# Editing a minibinder against a helix-turn-helix domain protein

Our target was a helix-turn-helix DNA binding domain protein from Streptomycetaceae. Its site combined strands, helices and loops, with aromatic and aliphatic side chains alongside many acidic ones.

Here is the target sequence, possibly one domain of the protein: MREDDGPEAGGEEEAEPEICDLCGAVVSDSTEWYALVRDSSAIHAVESKYDGKRMLVGCSREHLEDLVEQYKRRPFVDAELWAGKIARVLRRHPEGVSEEDLARESGLTHEQIQRGVMWQNTEAQRWLEQHSPDEDDSPGGDQ

And here is the 65-residue starting minibinder: QEPFNFFEPGRQFRLPRRVRRRLKRLMGRPGVDPDIINDLIRLWLRTGNPEEFERLADYYERRYR

In silico complex, binder last:
Amino acid sequence: MREDDGPEAGGEEEAEPEICDLCGAVVSDSTEWYALVRDSSAIHAVESKYDGKRMLVGCSREHLEDLVEQYKRRPFVDAELWAGKIARVLRRHPEGVSEEDLARESGLTHEQIQRGVMWQNTEAQRWLEQHSPDEDDSPGGDQ
Amino acid sequence: QEPFNFFEPGRQFRLPRRVRRRLKRLMGRPGVDPDIINDLIRLWLRTGNPEEFERLADYYERRYR
Repeated sequence: MREDDGPEAGGEEEAEPEICDLCGAVVSDSTEWYALVRDSSAIHAVESKYDGKRMLVGCSREHLEDLVEQYKRRPFVDAELWAGKIARVLRRHPEGVSEEDLARESGLTHEQIQRGVMWQNTEAQRWLEQHSPDEDDSPGGDQ
Repeated sequence: QEPFNFFEPGRQFRLPRRVRRRLKRLMGRPGVDPDIINDLIRLWLRTGNPEEFERLADYYERRYR
């Protein structure tokens, strides 16, 4: 197949340059520094085994070490991870899905599903409270 | 002594941009699991051979289409 100039591209595509996650510099070397860190907000598009993981790119070993240490200090919130897994399943089922099917497809227990939903509802409520356009305790706001 | 594990958090490694891009495409395919990604990275780290890496990556891309 390759000998025949088949459907595969005949030339190699130019790779997009990487951007250092710490300083924003364009990484000009052909070899970059990488590390995988835990991040409860990271949900893989397809494969759940990669959920909760984020790939970091550094322009130097020192910048990557700094990033890794920063991520080690971030809290990992299990309920955030579970909410993301739930959301991925729900996007595949716009008609809705039973809790039994949701558990099967997400790999979560019923308790984990409940806690993920509660986390999402709590975060949505906090967002609404912070972005309320008109607060009653603002005396000048009734104009 | 310990085999390299890409999924060990905080483990630093170097890859050429081309190798990383190929791995990223494979990770987006259903059924490509962590063991497959580790096999490819270990091959690269052991051999540094682009042709061997691409051949194995092509095999996995076809298998998990």

In the starting model, the binder's strand paired with the target strand at Glu32 and Tyr34. The loop before it lay against target Leu36, while the first helix and the following loop reached across to target Tyr50. Every structure and effect on binding here was computed by a prediction model, so take them as plausible guesses rather than measurements.

## M27F

This mutant underperformed the starting design in silico and was set aside. Met27, in the binder's first helix, had rested against target Tyr50, and with phenylalanine the binder could not be placed reliably. Perhaps a rigid ring could not fit where a flexible chain had.

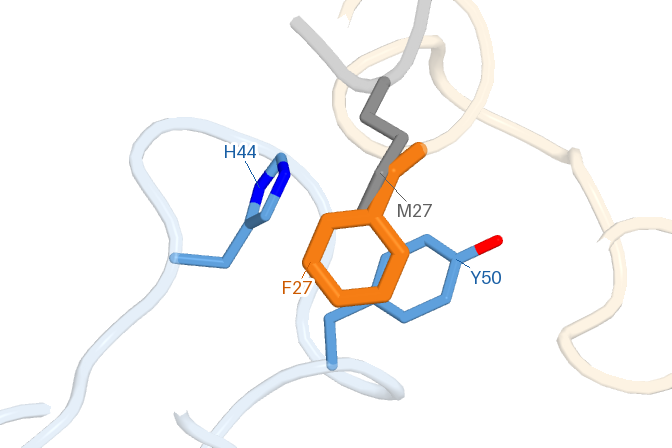
M27F is shown near target His44 and Tyr50, with the old side chain gray, the new one orange and target residues blue. Only one of the repeated predictions is pictured each time, with dashes for its possible hydrogen bonds; the description keeps to bonds found in a majority of the models.

## R17P+R29H

Together, these edits were predicted to weaken binding, and neither was kept. Binder Arg17, in the first helix, had formed a salt bridge with target Glu32 and hydrogen bonds to the target backbone at Val27, Asp29 and Ser30. Binder Arg29, in a loop, had only grazed target Val46. The new pose was uncertain. I would suspect the proline, which lacks arginine's charge and hydrogen-bond donors, but the pair left that open.

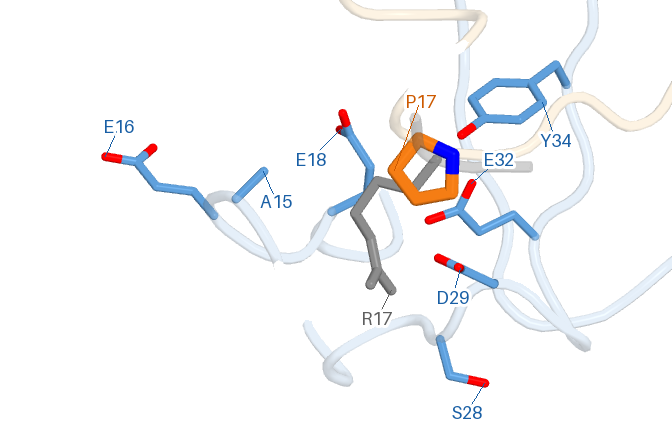
R17P appears with target residues including Glu18, Asp29 and Glu32.

## F13M+R21L

Here we had a poorer predicted binder than the start, which stayed in place. Phe13, on the binder's strand, had met target Tyr34 through both backbone and side chain. Arg21, in the first helix, had touched target Ala15 and hydrogen-bonded to the backbone of target Glu13, a bond leucine's side chain cannot make. No dependable pose emerged, and either edit could have been responsible.

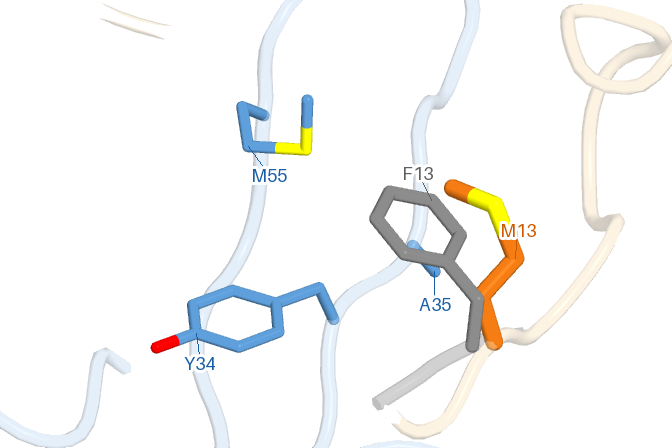
F13M is drawn beside target Tyr34, Ala35 and Met55.

## D58Q

This edit was predicted to be deleterious and was dropped. Asp58 sat in the binder's third helix with no lasting target contact, yet neutral glutamine left the binding mode unresolved. The contacts did not explain the result.

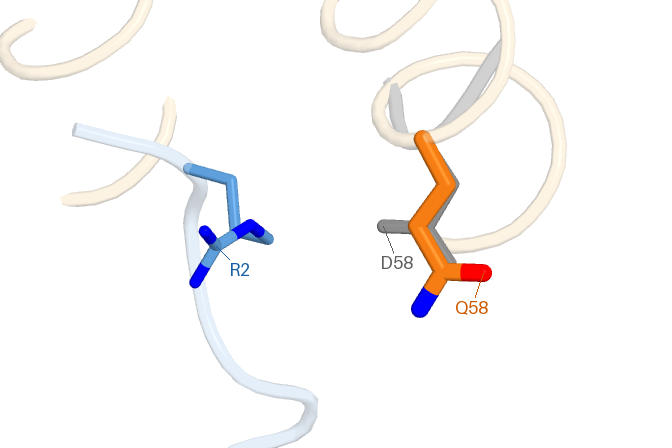
D58Q is shown with target Arg2.

## V32I

The isoleucine mutant underperformed in silico, so the start remained the best design so far. Val32, in a binder loop, had hydrogen-bonded to target Tyr50 through its backbone. Isoleucine could in principle do the same, but the mutant had no trustworthy pose, and crowding by the extra carbon is only a guess.

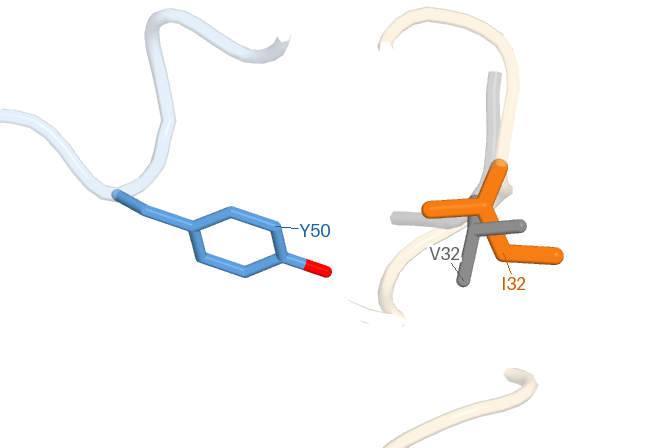
V32I is laid onto the earlier design's pose beside target Tyr50.

## F13V

This edit was predicted to strengthen binding greatly, and the mutant became the best design so far. Valine kept the binder strand's backbone hydrogen bond with target Tyr34 but gave up the ring's packing there. Meanwhile, binder Phe6 gained contact with target Tyr34 and Ala35, and binder Arg14 formed a salt bridge with target Asp29.

Why might a smaller residue help? Valine is beta-branched and favors strands, and removing the ring may have made room for Phe6. The earlier methionine lacked that branching, although its accompanying edit clouded the comparison.

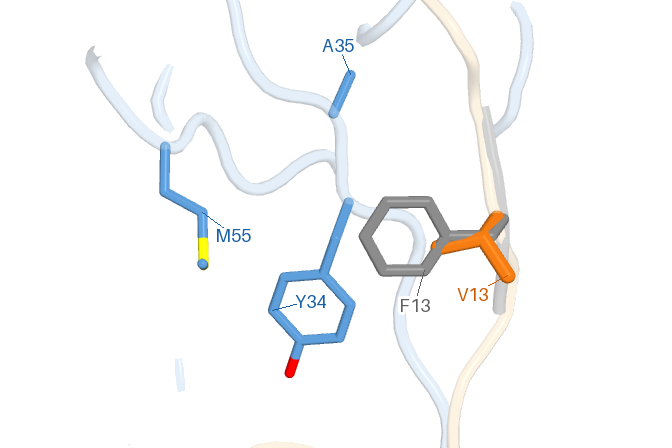
F13V appears next to target Tyr34, Ala35 and Met55.

## F7Q+P9T

Added to the Val13 design, this pair was predicted to be very harmful and was discarded. In the binder's first loop, Phe7 had nestled against target Leu36, Tyr50 and Lys53, and Pro9 against target Arg38. The mutant could not be positioned with confidence. Polar replacements plausibly cost both hydrophobic packing and loop stiffness, in unknown shares.

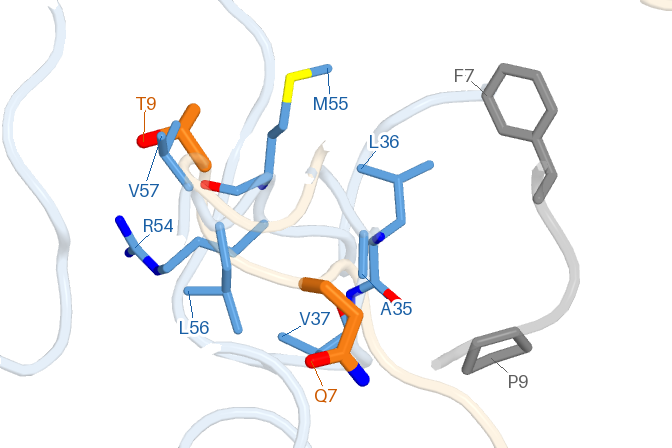
F7Q+P9T is overlaid on the earlier design's pose near target residues including Leu36, Val37 and Met55.

## K24L

This mutant outperformed the best design so far in silico, and Leu24 was carried forward with Val13. In the binder's first helix, lysine had found no steady partner, whereas leucine packed against target Met55. Binder Arg20 also reached that methionine. Binder Phe6 lost target Tyr34, and binder Arg14 lost its salt bridge to target Asp29, but covering a hydrophobic side chain apparently outweighed both losses.

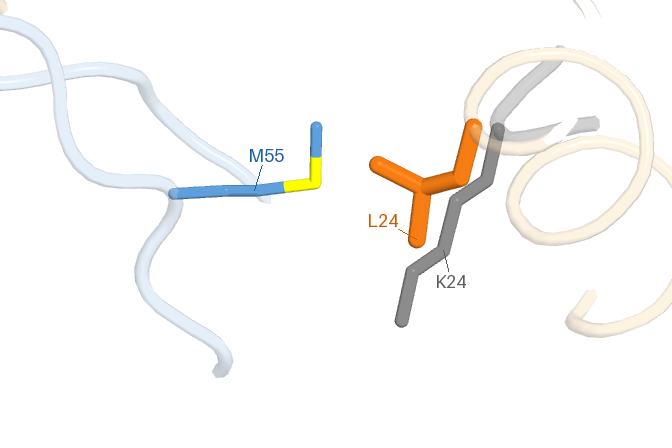
K24L is drawn with target Met55.

## F6V

Valine here made a far poorer predicted binder, so phenylalanine stayed. From the binder's first loop, Phe6 had covered target Ala35, Leu36 and Met55. The mutant's placement was unreliable, but valine was probably too short to span that nonpolar patch.

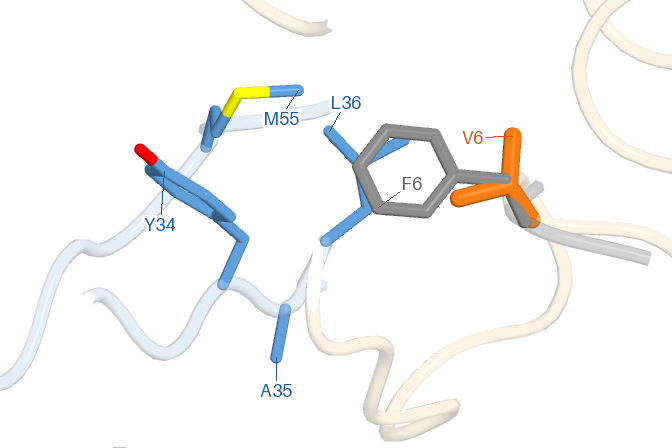
F6V is shown among target Tyr34, Ala35, Leu36 and Met55.

## L15T+R17S

These edits were predicted to weaken binding sharply and were left behind. Leu15, on the binder's strand, had leaned on target Tyr34. Binder Arg17 had touched target Glu18, paired with target Glu32 and hydrogen-bonded to the backbone of target Val27. No convincing complex emerged. The small polar replacements presumably lacked the reach, nonpolar surface and charge for those jobs, though their effects could not be separated.

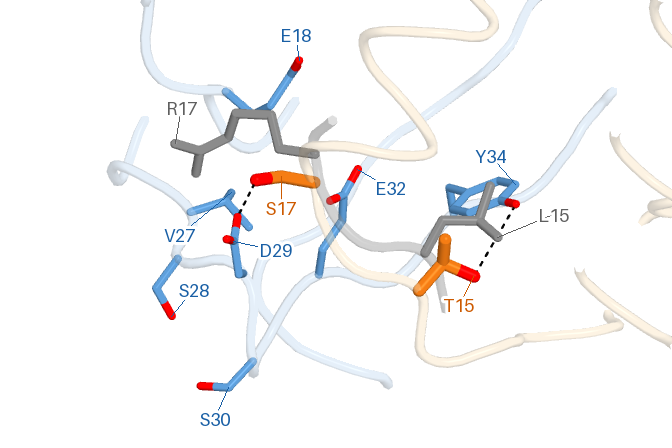
L15T+R17S appears with target residues including Glu18, Val27, Glu32 and Tyr34.

## R20M

This edit was predicted to be beneficial, and it joined Val13 and Leu24. Arg20, in the binder's first helix, had formed a salt bridge with target Glu18 while lying against target Tyr34 and Met55. Methionine lost the bridge and kept the packing, which suggests that nonpolar contact mattered more here than charge. Elsewhere, binder Phe6 traded target Met55 for Tyr34, and binder Arg17 gained packing against target Ser30.

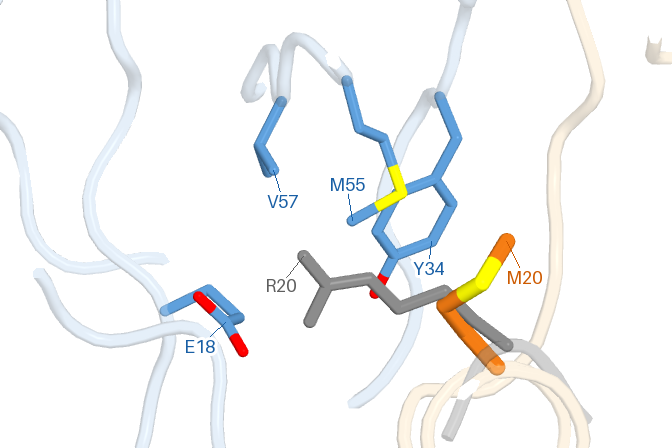
R20M is drawn near target Glu18, Tyr34, Met55 and Val57.

## R18I+R29Q

The pair was predicted to be helpful, and both edits entered the best design so far. Arg18, in the binder's first helix, had brushed target Gly11, while isoleucine made no steady contact. At binder loop position 29, a faint contact with target Glu47 gave way to one with Val46, and binder Pro30 regained its packing on that valine. These small shifts did not clearly explain the gain, and neither edit could be credited alone.

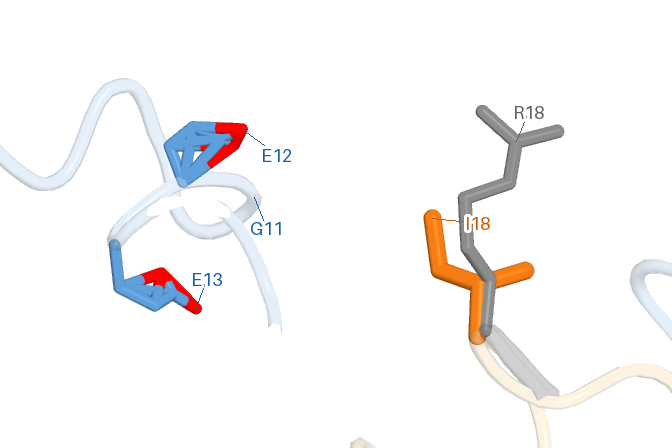
R18I is shown near target Gly11, Glu12 and Glu13.

## P16L+M20L

This mutant underperformed badly in silico and was not kept. Pro16, at the end of the binder's strand, had touched target Thr31, and binder Met20 had lain against target Tyr34 and Met55. With two leucines, the pose became uncertain. Both sites stayed nonpolar, so the cost may have come from losing proline's rigidity, methionine's unbranched shape, or both.

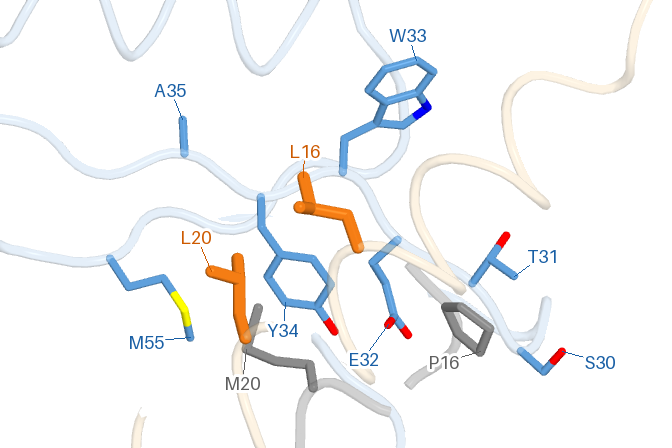
P16L+M20L is laid onto the earlier design's pose near target residues including Thr31, Tyr34 and Met55.

## R11Y

Tyrosine was predicted to be harmful, and arginine was retained. Either residue at this binder loop position only skimmed target Tyr34, Ala35 and Leu36, so the contacts offered no explanation.

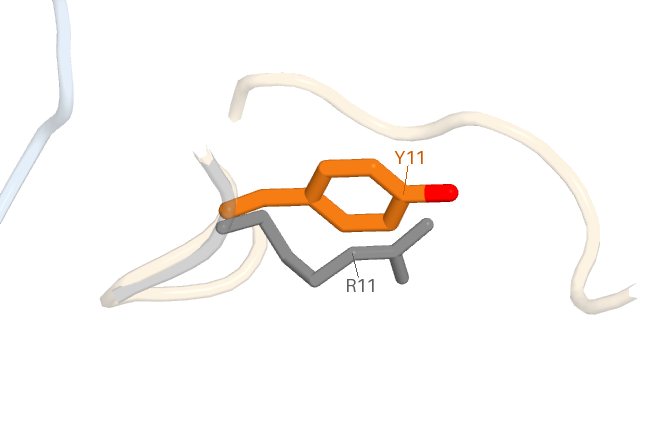
R11Y is shown with no target residue close enough to be drawn.

## Q12F

This edit was predicted to be neutral, leaving the best design so far unchanged. Gln12, in the loop just before the binder's strand, had touched target Leu64. Phenylalanine kept that contact and also reached target Trp33, Ala35, Arg61, Glu65 and Val68, while binder Arg17 lost its packing on target Glu18. Notice that a broader footprint brought no clear gain. Perhaps covering charged residues with a ring offset the added packing.

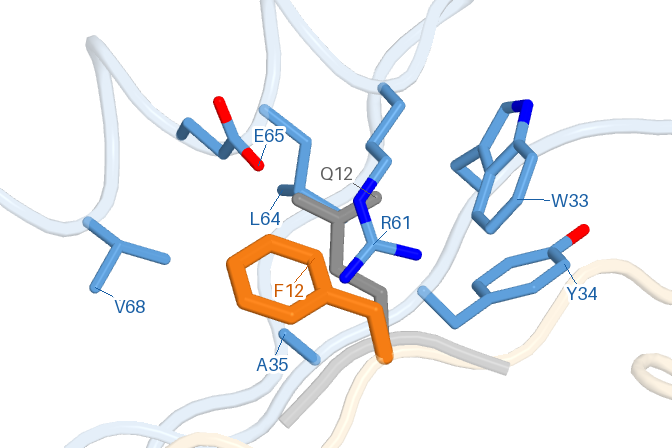
Q12F appears among target residues including Trp33, Arg61, Leu64 and Val68.

## Q12I+D39E

These edits were predicted to be harmless but no real help, and were not adopted. Binder Ile12 reached beyond target Leu64 to Trp33, Arg61 and Glu65, and binder Val13 gained packing on target Tyr34. Position 39, in the binder's second helix, had no stable target contact with either acid. Unless the edits cancelled out, extra packing at position 12 again seemed to count for little.

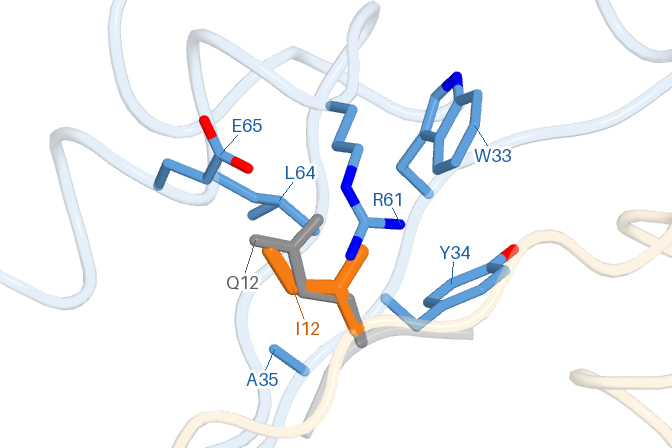
Q12I is drawn with target residues including Trp33, Arg61, Leu64 and Glu65.

## R14P

Proline was predicted to be strongly deleterious and was rejected. In the best design so far, Arg14 on the binder's strand again had its salt bridge with target Asp29, along with a hydrogen bond to target Thr31 and packing on target Trp33. Proline kept only the packing. Binder Arg17 also lost its packing on target Ser30, and binder Asp33 its salt bridge with target Lys49. The missing polar contacts probably mattered, and proline may also have distorted the strand.

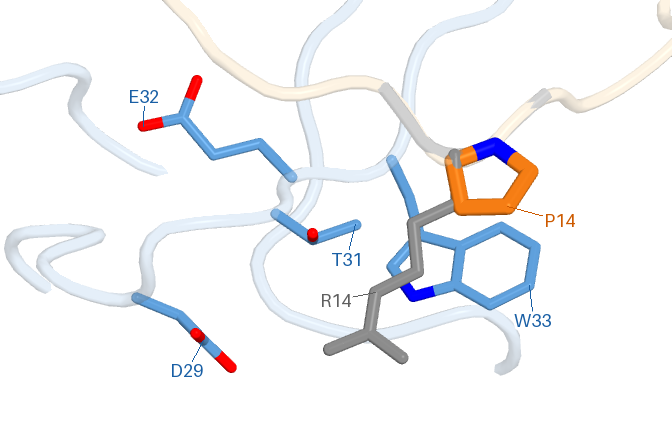
R14P is shown beside target Asp29, Thr31, Glu32 and Trp33.

## R14F+R17E

This mutant was a much poorer predicted binder, and neither edit was carried forward. Binder Arg14 and Arg17 had formed salt bridges with target Asp29 and Glu32, respectively, and without them no reliable arrangement was found. Phenylalanine removed one positive charge and glutamate reversed the other. Lost attraction and new repulsion at this acidic patch were likely causes, though the pair did not isolate either.

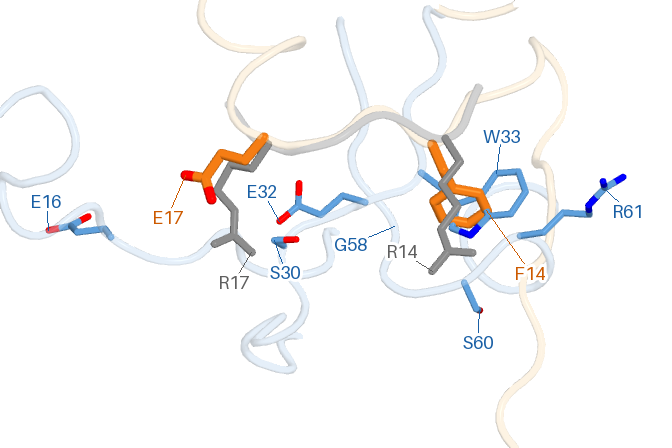
R14F+R17E is overlaid on the earlier design's pose near target residues including Ser30, Glu32 and Trp33.

## F13V+R18I+R20M+K24L+R29Q

The best design overall combined these edits. It far outperformed the start in silico, and its interface was predicted with confidence.

Here is its sequence: QEPFNFFEPGRQVRLPRIVMRRLLRLMGQPGVDPDIINDLIRLWLRTGNPEEFERLADYYERRYR

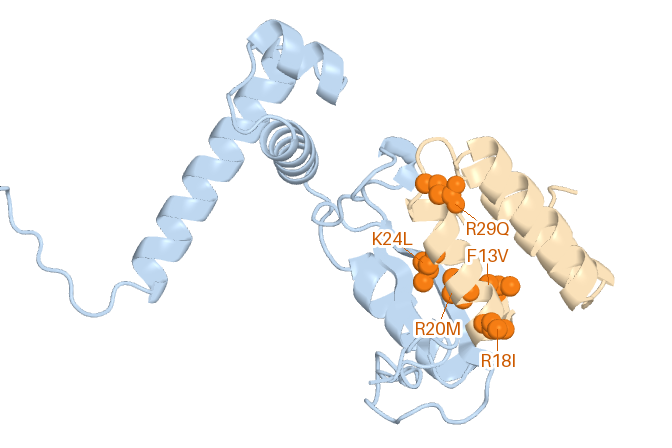
The whole final complex is shown with the target pale blue, the binder pale orange and side chains that differ from the start as orange spheres.

So what did this target want from a binder? First, the predictions favored backbone pairing, from binder Gly10, Val13 and Leu15 to target Leu36, Tyr34 and Glu32. At position 13, they much preferred small, branched valine to phenylalanine.

Second, they favored nonpolar cover over target Tyr34, Leu36, Tyr50 and Met55. On the binder, that meant aromatic rings at 6 and 7, leucines at 15 and 24, and flexible methionines at 20 and 27. Third, they favored arginines at binder positions 14 and 17, facing target Asp29 and Glu32. The evidence for positions 7, 15 and 17 came only from paired edits, so hold it more loosely. Positive charge was not needed everywhere, since the best design did without it at 18, 20, 24 and 29.

Finally, the predictions argued against shrinking binder Phe6, putting proline at 14, or replacing both arginines at the acidic patch. They also disfavored phenylalanine at 27 and, for less clear reasons, tyrosine at 11, isoleucine at 32 and glutamine at 58. Extra hydrophobic contact at binder position 12 was tolerated, but brought no predicted advantage.